# A nanobody on gamma-glutamylcyclotransferase, side chain by side chain

The nanobody in this post covers a patch of helices and loops on gamma-glutamylcyclotransferase from Turicibacter. The surface mixes prolines and other nonpolar side chains with charged groups and exposed backbone. All structures and binding verdicts here are computed, and none has been checked by experiment.

Target sequence: MLTHQENELPIFVYGTLMLGERNYIDILHENLEHHEAASVKGELYYYRKEDYPALADGIHTVKGQLFYVKNLDKVLPPLDVIEGYIAPNHPENMYDRKILDVKTASGEIKKAYAYVINPRLIELEPNEFSLMETRCWKTFKG

Starting nanobody: QVQLQESGGGLVQPGGSLRLSCAASGTISSLYAVGWYRQAPGKERELVASIGRGDKTTYAESVEGRFTISRDNVKNTLYLQMNSLKPEDTAMYYCRDFISGSWGQGTQVTVSS

Computed backbone of the complex, before any changes:
């Protein structure tokens, strides 16, 4: 289970989990208290094989949403399944669940959970990943 | 494109059991992150159980201990074993592939005394 402090962190979403996207699931909706626009330092790739975005380490600004949820310990397990996160540092993780610094629209920095692609997956299939110059999934989709 | 087809629904008495199947076919994105949803009359669709990489599973509180999700990666088939069924489990049950976002057409489960 999460520590007391970790059980209160928001979730930064940047792809299919965002409001109006295909993997916004009922447990997020039922437990979502509020949300706001936010950004993180990183890079955003499009994975053409599976048609979803991938957040990676980087120096650019990646746009997304910060979700403030209740009952985080009930929300994270199904998200971990969706994102292919097995366990901390597991070699077969598709995405790792990390705590990142997230910048709100007001400029405030907050800690939040985010799913970051395992860089090995990009290295194994470099032709399937392309850089999203907009660093924004909503804009990329049009 | 992943195509999903549910089967195994039906009419059962309270306390009974059913096993649902979901066969996947078509362009393989594989069944790495999949789940079962249900929708009862007049209610919103809810996630019942999911299974992902490393056979990591989740269950809704209302079904934990009674339902078991599993899969057979050789047959590309997802299963839901439902035991100790109650009238409130009556719903249309759908499988979903989270990677592609695809849904099956559903299979009806009716639990009545």
């Amino acid at each position: 289970m999460l520590t007391h402090q970790e059980n209160e962190l928001p979730i930064f979403v940047y792809g299919t989990l965002m409001l109006g996207e295909r993997n916004y699931i009922d447990i997020l909706h039922e437990n979502l208290e509020h949300h706001e626009a936010a950004s993180v330092k990183g890079e955003l790739y499009y994975y053409r094989k599976e048609d979803y975005p991938a957040l990676a380490d980087g120096i650019h600004t990646v746009k997304g949403q910060l979700f403030y949820v209740k009952n985080l310990d009930k929300v994270l397990p199904p998200l971990d399944v969706i994102e292919g996160y097995i366990a901390p540092n597991h070699p077969e993780n598709m995405y790792d669940r990390k705590i990142l610094d997230v910048k709100t629209a007001s400029g405030e920095i907050k800690k939040a959970y985010a799913y970051v692609i395992n860089p090995r997956l990009i290295e194994l299939e470099p032709n399937e990943f392309s850089l999203m110059e907009t660093r924004c999934w909503k804009t990329f989709k049009g | 494109q992943v195509q999903l087809q549910e089967s195994g629904g039906g009419l059962v008495q309270p306390g009974g059991s059913l096993r649902l199947s979901c066969a996947a076919s078509g362009t393989i994105s594989s069944l790495y992150a999949v789940g079962w949803y249900r929708q009862a009359p007049g209610k919103e669709r809810e996630l019942v159980a999911s299974i992902g990489r490393g056979d990591k599973t989740t269950y809704a509180e209302s079904v934990e201990g009674r339902f078991t999700i599993s899969r057979d990666n050789v047959k590309n088939t997802l299963y839901l074993q439902m035991n100790s069924l109650k009238p409130e489990d009556t719903a249309m049950y759908y499988c979903r592939d989270f990677i592609s976002g695809s849904w099956g057409q559903g299979t009806q489960v009716t639990v009545s005394s």

Residues are numbered sequentially along each chain, without an antibody numbering scheme. In the starting model, the binder's CDR3 loop follows target R22 and N23 and reaches E50 and I82. CDR2 spans the target's P77, P78, D80 and the loop from G84 to M94, while the binder's framework residue E61 forms a salt bridge with target K74.

A script picks the mutations, all on the binder. Each variant is built on the baseline, the strongest design up to that point, and compared with it.

## CDR1 and its partners across the interface

Is S29R + R96D a predicted upgrade over the baseline for binding?

Result: No, it's a large downgrade, with no reliable binding arrangement. In the baseline, S29 in CDR1 only grazes target E50, while R96 in CDR3 hydrogen-bonds to the backbone of target R22. Aspartate is short and cannot donate that bond, a plausible cause, though R29 may contribute.

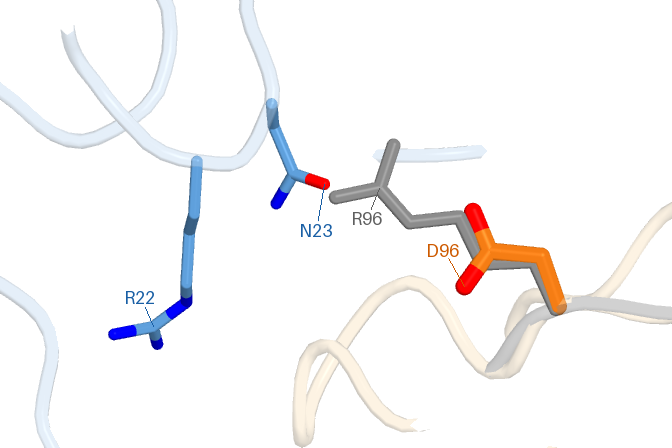
R96D laid onto the baseline's pose near target R22 and N23, with the old side chain gray, the new one orange and target residues blue. Each close-up shows one of several predicted models, with close polar atoms joined by dashes; only those that persist from model to model count as bonds in the text.

Would S29N + T58N make the binder better in the model?

Result: Probably, yes. N29 turns a glancing contact with target E50 into a hydrogen bond, and N58 in CDR2 rests against target P77 and P78 as threonine did. Elsewhere, binder A33 meets target I82, and the backbone of binder L47 bonds to target D26. The credit can't be divided, and both mutations enter the baseline.

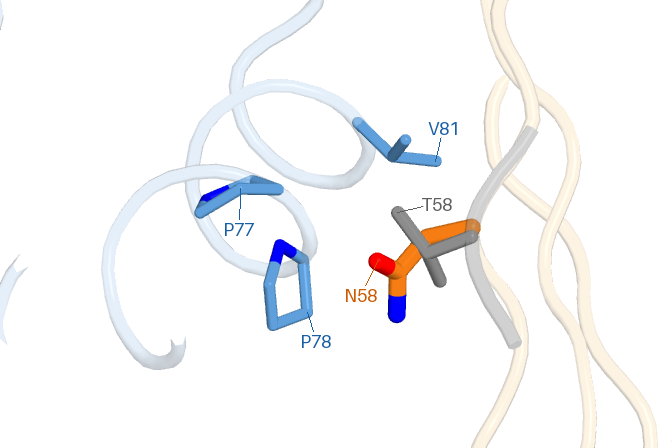
T58N beside target P77, P78 and V81.

## CDR2 and the start of CDR3

Would you expect N58D + F98L to loosen the binder's hold on the target?

Result: Yes, the predicted hold is far looser, and the model finds no convincing placement. F98 in CDR3 normally lies against target N23 and I82, its backbone bonded to N23. Leucine may fill that space poorly, while D58 would bring a charge to the nonpolar prolines.

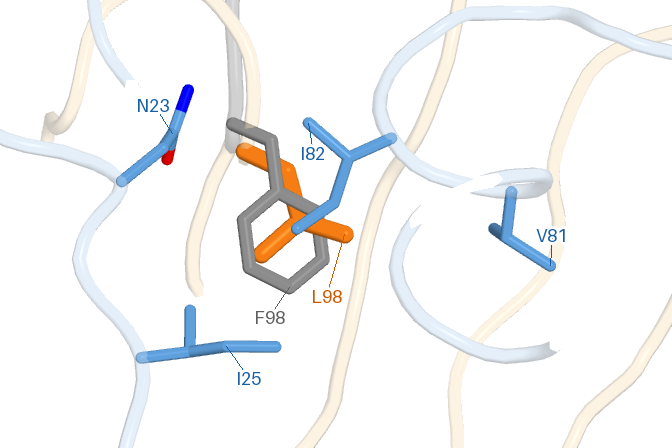
F98L overlaid on the baseline's pose, with target N23, I25, V81 and I82.

Is R53L + F98E an upgrade in predicted binding?

Result: No, it's a steep downgrade, without a trustworthy complex. R53 in CDR2 stretches across target G84, I86 and M94, a reach leucine lacks. Glutamate at 98 would also replace a ring with a charge beside greasy target I82. Either change could be responsible.

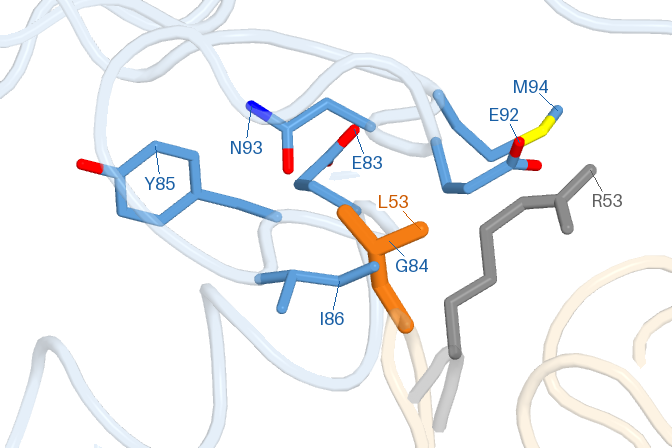
R53L overlaid on the baseline's pose, near target G84, I86, E92 and M94.

Would R53V + R96Y improve the modelled binder?

Result: Probably not; it looks much worse, and its position on the target is uncertain. Valine is shorter still than leucine at 53. Tyrosine at 96 gives up an arginine that, in this baseline, hydrogen-bonds to both target N23 and the R22 backbone.

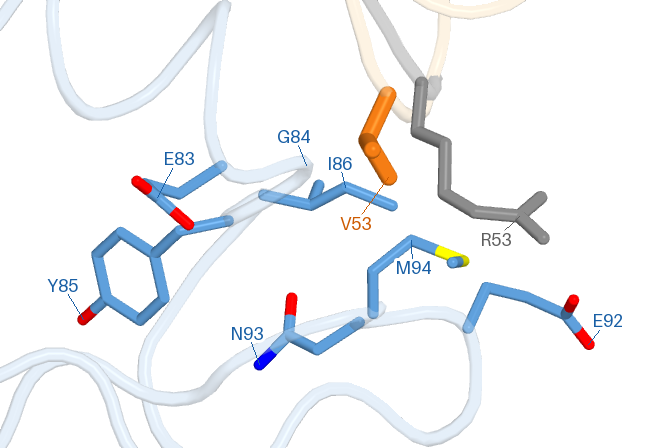
R53V superimposed on the baseline's pose, facing target G84, I86, E92 and M94.

Would you expect N58I + R96S to weaken the hold?

Result: Yes, it weakens sharply in the prediction, and no dependable arrangement emerges. Isoleucine seems a reasonable partner for target P77 and P78, but serine is probably too short to reproduce R96's bonds to target R22 and N23. The pairing leaves isoleucine's own effect unknown.

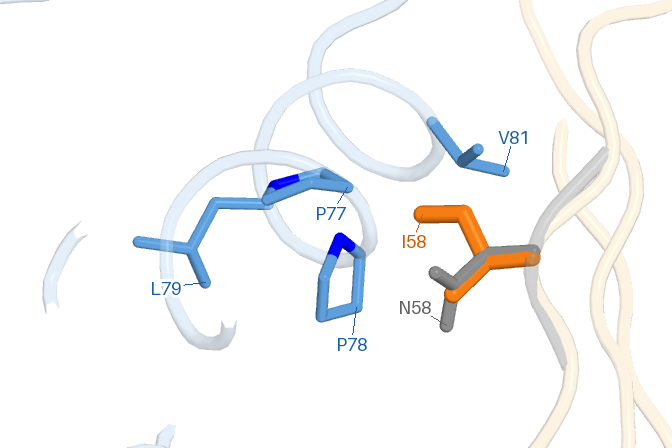
N58I laid onto the baseline's pose beside target P77, P78 and V81.

## The CDR3 turn and nearby loops

Is Y32W + G101L a predicted upgrade?

Result: No, it's a downgrade. W32 in CDR1 keeps tyrosine's contact with target M94, and L101 presses against target R22 and N23, where glycine hardly reached R22. New contacts appear, including a bond from binder R96 to the target's Y24 backbone. But binder R96 and I99 lose their bonds to target R22, and F98 loses its bond to N23. The extra bulk may push CDR3 out of alignment.

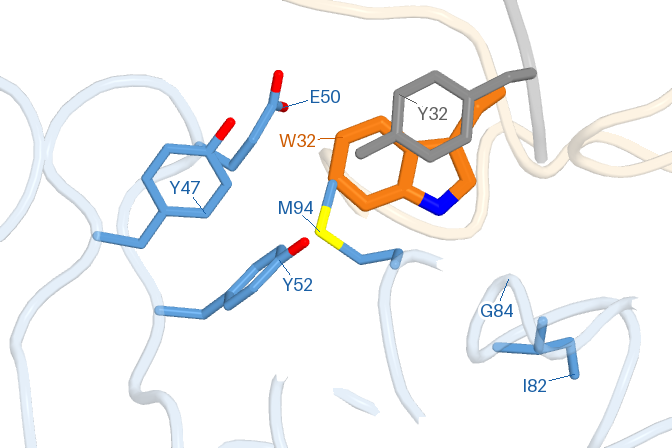
Y32W among target residues including E50, Y52, I82 and M94.

Would I99P + G101S make for a better binder in the model?

Result: Probably not; it looks worse. S101 gains a hydrogen bond to target R22, and P99 preserves the backbone bond to that residue. However, isoleucine's contacts with target E50 and Y52 disappear, as does binder F98's bond to target N23. Proline's rigidity or the loss of glycine's flexibility may distort the loop.

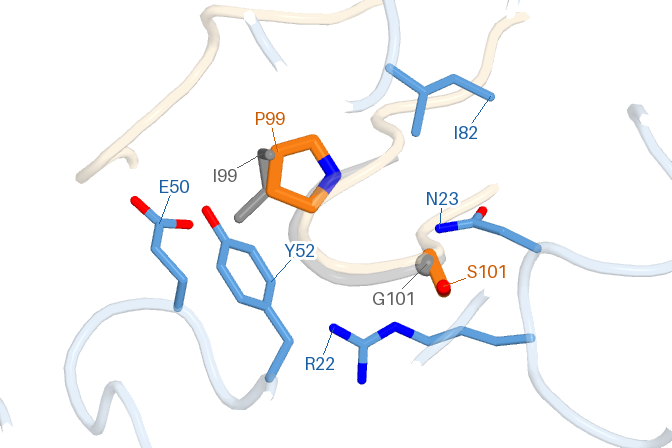
I99P + G101S with target R22, N23, E50, Y52 and I82.

Should T57L + I99L loosen the predicted grip?

Result: Yes, greatly, leaving no credible docked structure. T57 in CDR2 only brushes target V81, and leucine is an isomer of the I99 that leans on target E50 and Y52. The old contacts don't explain so large a drop.

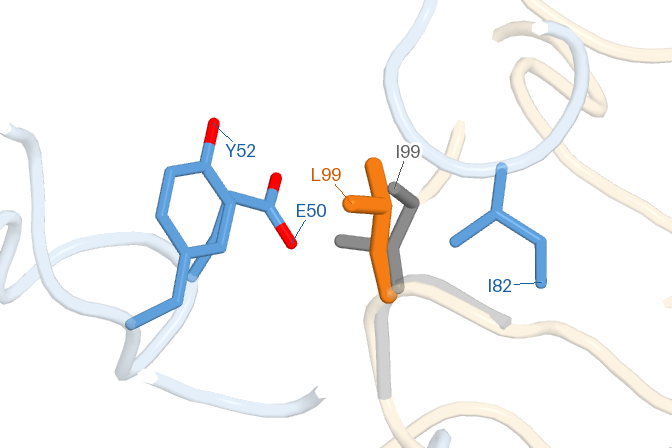
I99L overlaid on the baseline's pose, near target E50, Y52 and I82.

Is S50T + I99D a step up for computed binding?

Result: No, it's a step down. Binder T50 in CDR2 makes fuller contact with target V81 than serine did, and binder N29 reaches target K49. D99 keeps the backbone bond to target R22 and still touches E50, but loses Y52. Binder D97 also ends up near target E50, so crowded negative charge may be part of the cost.

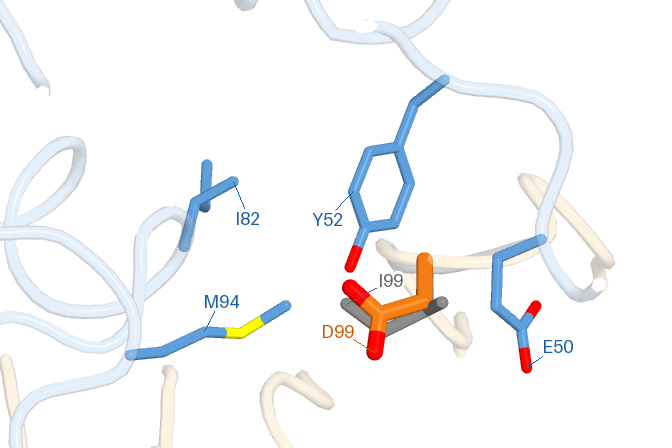
I99D beside target E50, Y52, I82 and M94.

## Contacts along the target's loops

Would K56Y + S100Y improve the binder's predicted fit?

Result: Probably not; it looks far worse. K56 in CDR2 forms a salt bridge with target D80 and hydrogen-bonds to the backbone of Y85 and I86. Tyrosine retains only the nonpolar contact with I86. Position 100 in CDR3 trades a faint contact with target R22 for one with D26. The binder slides, moving its F98 onto target P78 and V81 and pulling its R53 off G84 and I86.

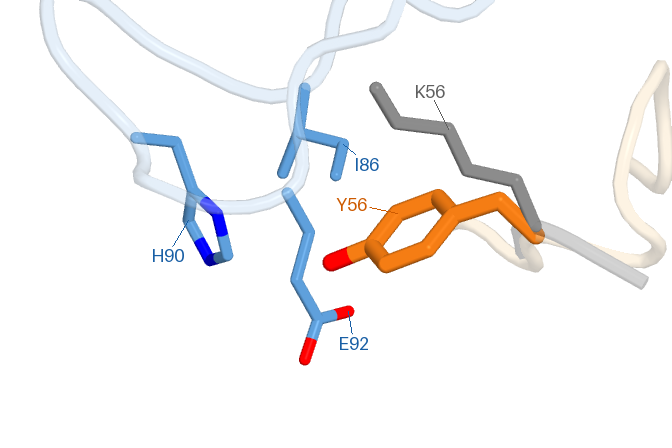
K56Y near target I86, H90 and E92, with the old binder laid onto the new pose.

Would you expect R96Y + S100V to loosen the hold?

Result: Yes, the modelled hold is much looser, and the binder adopts another orientation. Y96 has no lasting contact to replace arginine's bonds to target R22 and N23, and V100 only skims target D26. Losing those bonds may leave CDR3 unanchored.

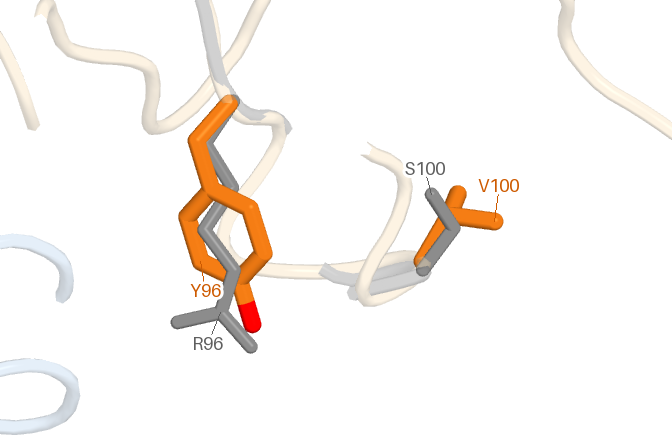
R96Y + S100V with the old binder laid onto the new pose and no target residue close enough to draw.

Is Y32M + F98G an upgrade according to the prediction?

Result: No, it's a major downgrade, and the model cannot place the binder with confidence. Both mutations remove rings: Y32 from target M94, and F98 from target N23 and I82. Glycine could still make a backbone bond, but would probably leave a gap and a floppier loop.

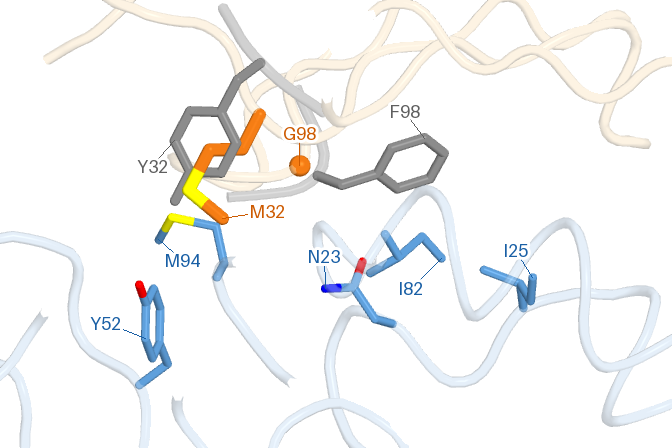
F98G + Y32M superimposed on the baseline's pose, with target N23, Y52, I82 and M94.

Would K56Y + S100E make the modelled binder better?

Result: Probably not; it looks much worse and docks differently. Y56 touches target I86 and E92 but lacks lysine's salt bridge and backbone bonds, while E100 sits at the fringe of target D26. The repeated drop with K56Y points toward the lysine, although position 100 changes both times.

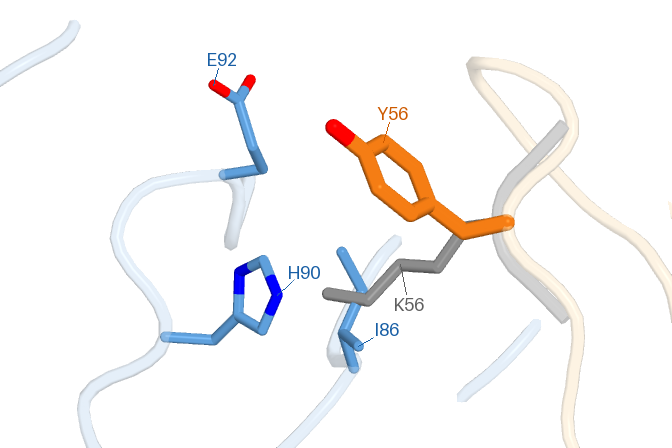
K56Y beside target I86, H90 and E92, with the old binder aligned to the new pose.

Would you expect I51M + R96Y to relax the binder's grip?

Result: Yes, the predicted grip is far weaker. M51 in CDR2 is as marginal against target V81 as isoleucine was, and Y96 again finds no stable partner. As the binder moves, its R53 leaves target G84 and I86 for Y52, I82 and E83, and its L47 loses the bond to target D26. R96Y has now fared badly with three different partners, which makes it the likelier culprit.

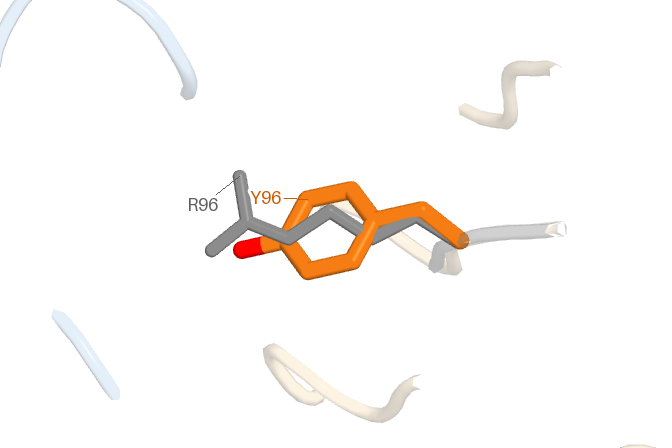
R96Y with the old binder aligned to the new pose and no target residue near enough to show.

Is Y32F + I51F a predicted upgrade for binding?

Result: No, it's a large downgrade, with a different binding orientation. F32 leaves target M94 and only grazes I82, while F51 stays peripheral to target V81. The bulkier residue at 51 might reshape CDR2, but the contacts don't establish a cause.

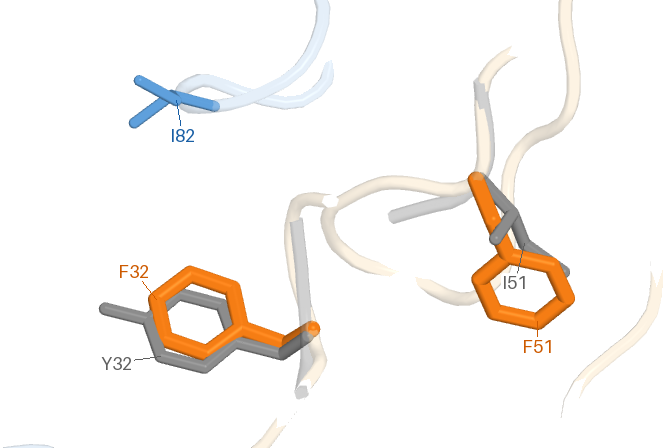
Y32F + I51F with target I82, the old binder laid onto the new pose.

## The proline patch and its surroundings

Would N29S + N58Y make the binder better in the model?

Result: Probably, yes. Restoring serine at 29 gives up the hydrogen bond to target E50. Y58, however, keeps target P77 and P78 and extends to I27. Aromatic rings sit well against prolines, and the broader nonpolar contact plausibly outweighs the lost bond. This variant becomes the baseline.

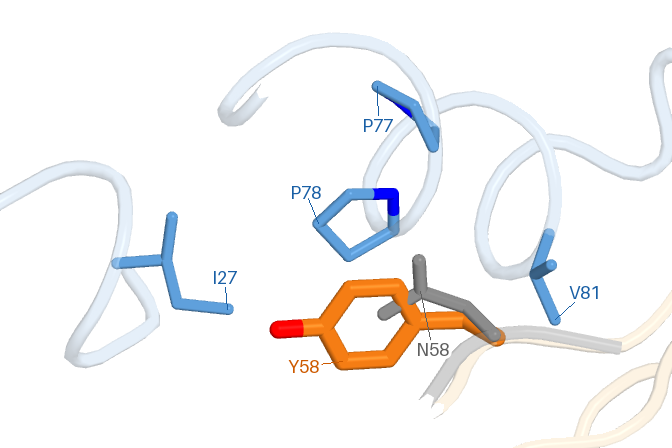
N58Y with target I27, P77, P78 and V81.

Would you expect Y58I + F98M to loosen the hold?

Result: Yes, it loosens drastically in the prediction, with no reliable complex. The binder loses one ring against target I27, P77 and P78 and another against target N23 and I82. Both replacements are hydrophobic, which suggests that shape matters here as well as greasiness.

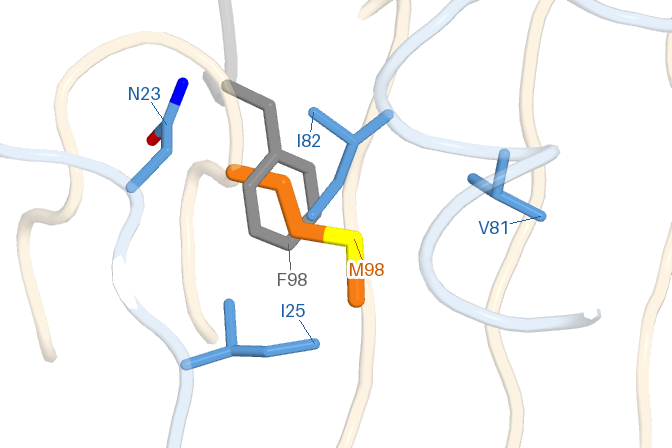
F98M overlaid on the baseline's pose, near target N23, I25, V81 and I82.

## What this target wants from a binder

The best design overall is the N29S + N58Y variant: QVQLQESGGGLVQPGGSLRLSCAASGTISSLYAVGWYRQAPGKERELVASIGRGDKTYYAESVEGRFTISRDNVKNTLYLQMNSLKPEDTAMYYCRDFISGSWGQGTQVTVSS

Since position 29 is back to serine, it differs from the start by T58Y alone. That mutation therefore accounts for a large predicted improvement over the starting nanobody, and the modelled interface is confident.

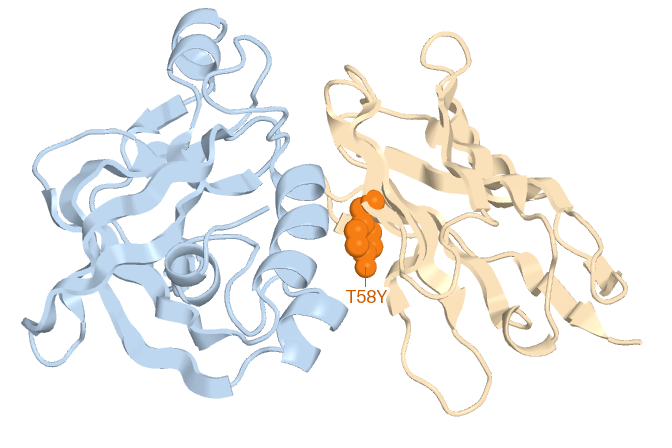
The whole final complex, with the target pale blue, the binder pale orange and the side chain that differs from the start as orange spheres.

The predictions favor tyrosine at binder position 58, covering target I27, P77 and P78. Other positions were only changed in pairs, so their lessons are more tentative. In CDR2, the models favor a long R53 across target G84, I86 and M94, and a positive K56 for target D80 and the nearby backbone. In CDR3, they favor R96 as a hydrogen-bond donor to target R22 and N23, an aromatic F98 against N23 and I82, and a branched, nonpolar I99 against E50 and Y52.

Around that core, the best model retains binder Y32 on target M94, A33 on I82, the L47 backbone bond to D26 and the E61 salt bridge with K74.

The predictions argue against replacing the binder's R53, K56, R96 or F98, putting acid beside target E50, or enlarging binder S100 and G101. Extra contacts there offer no predicted gain when CDR3 loses its hydrogen bonds to the target's R22–N23 loop.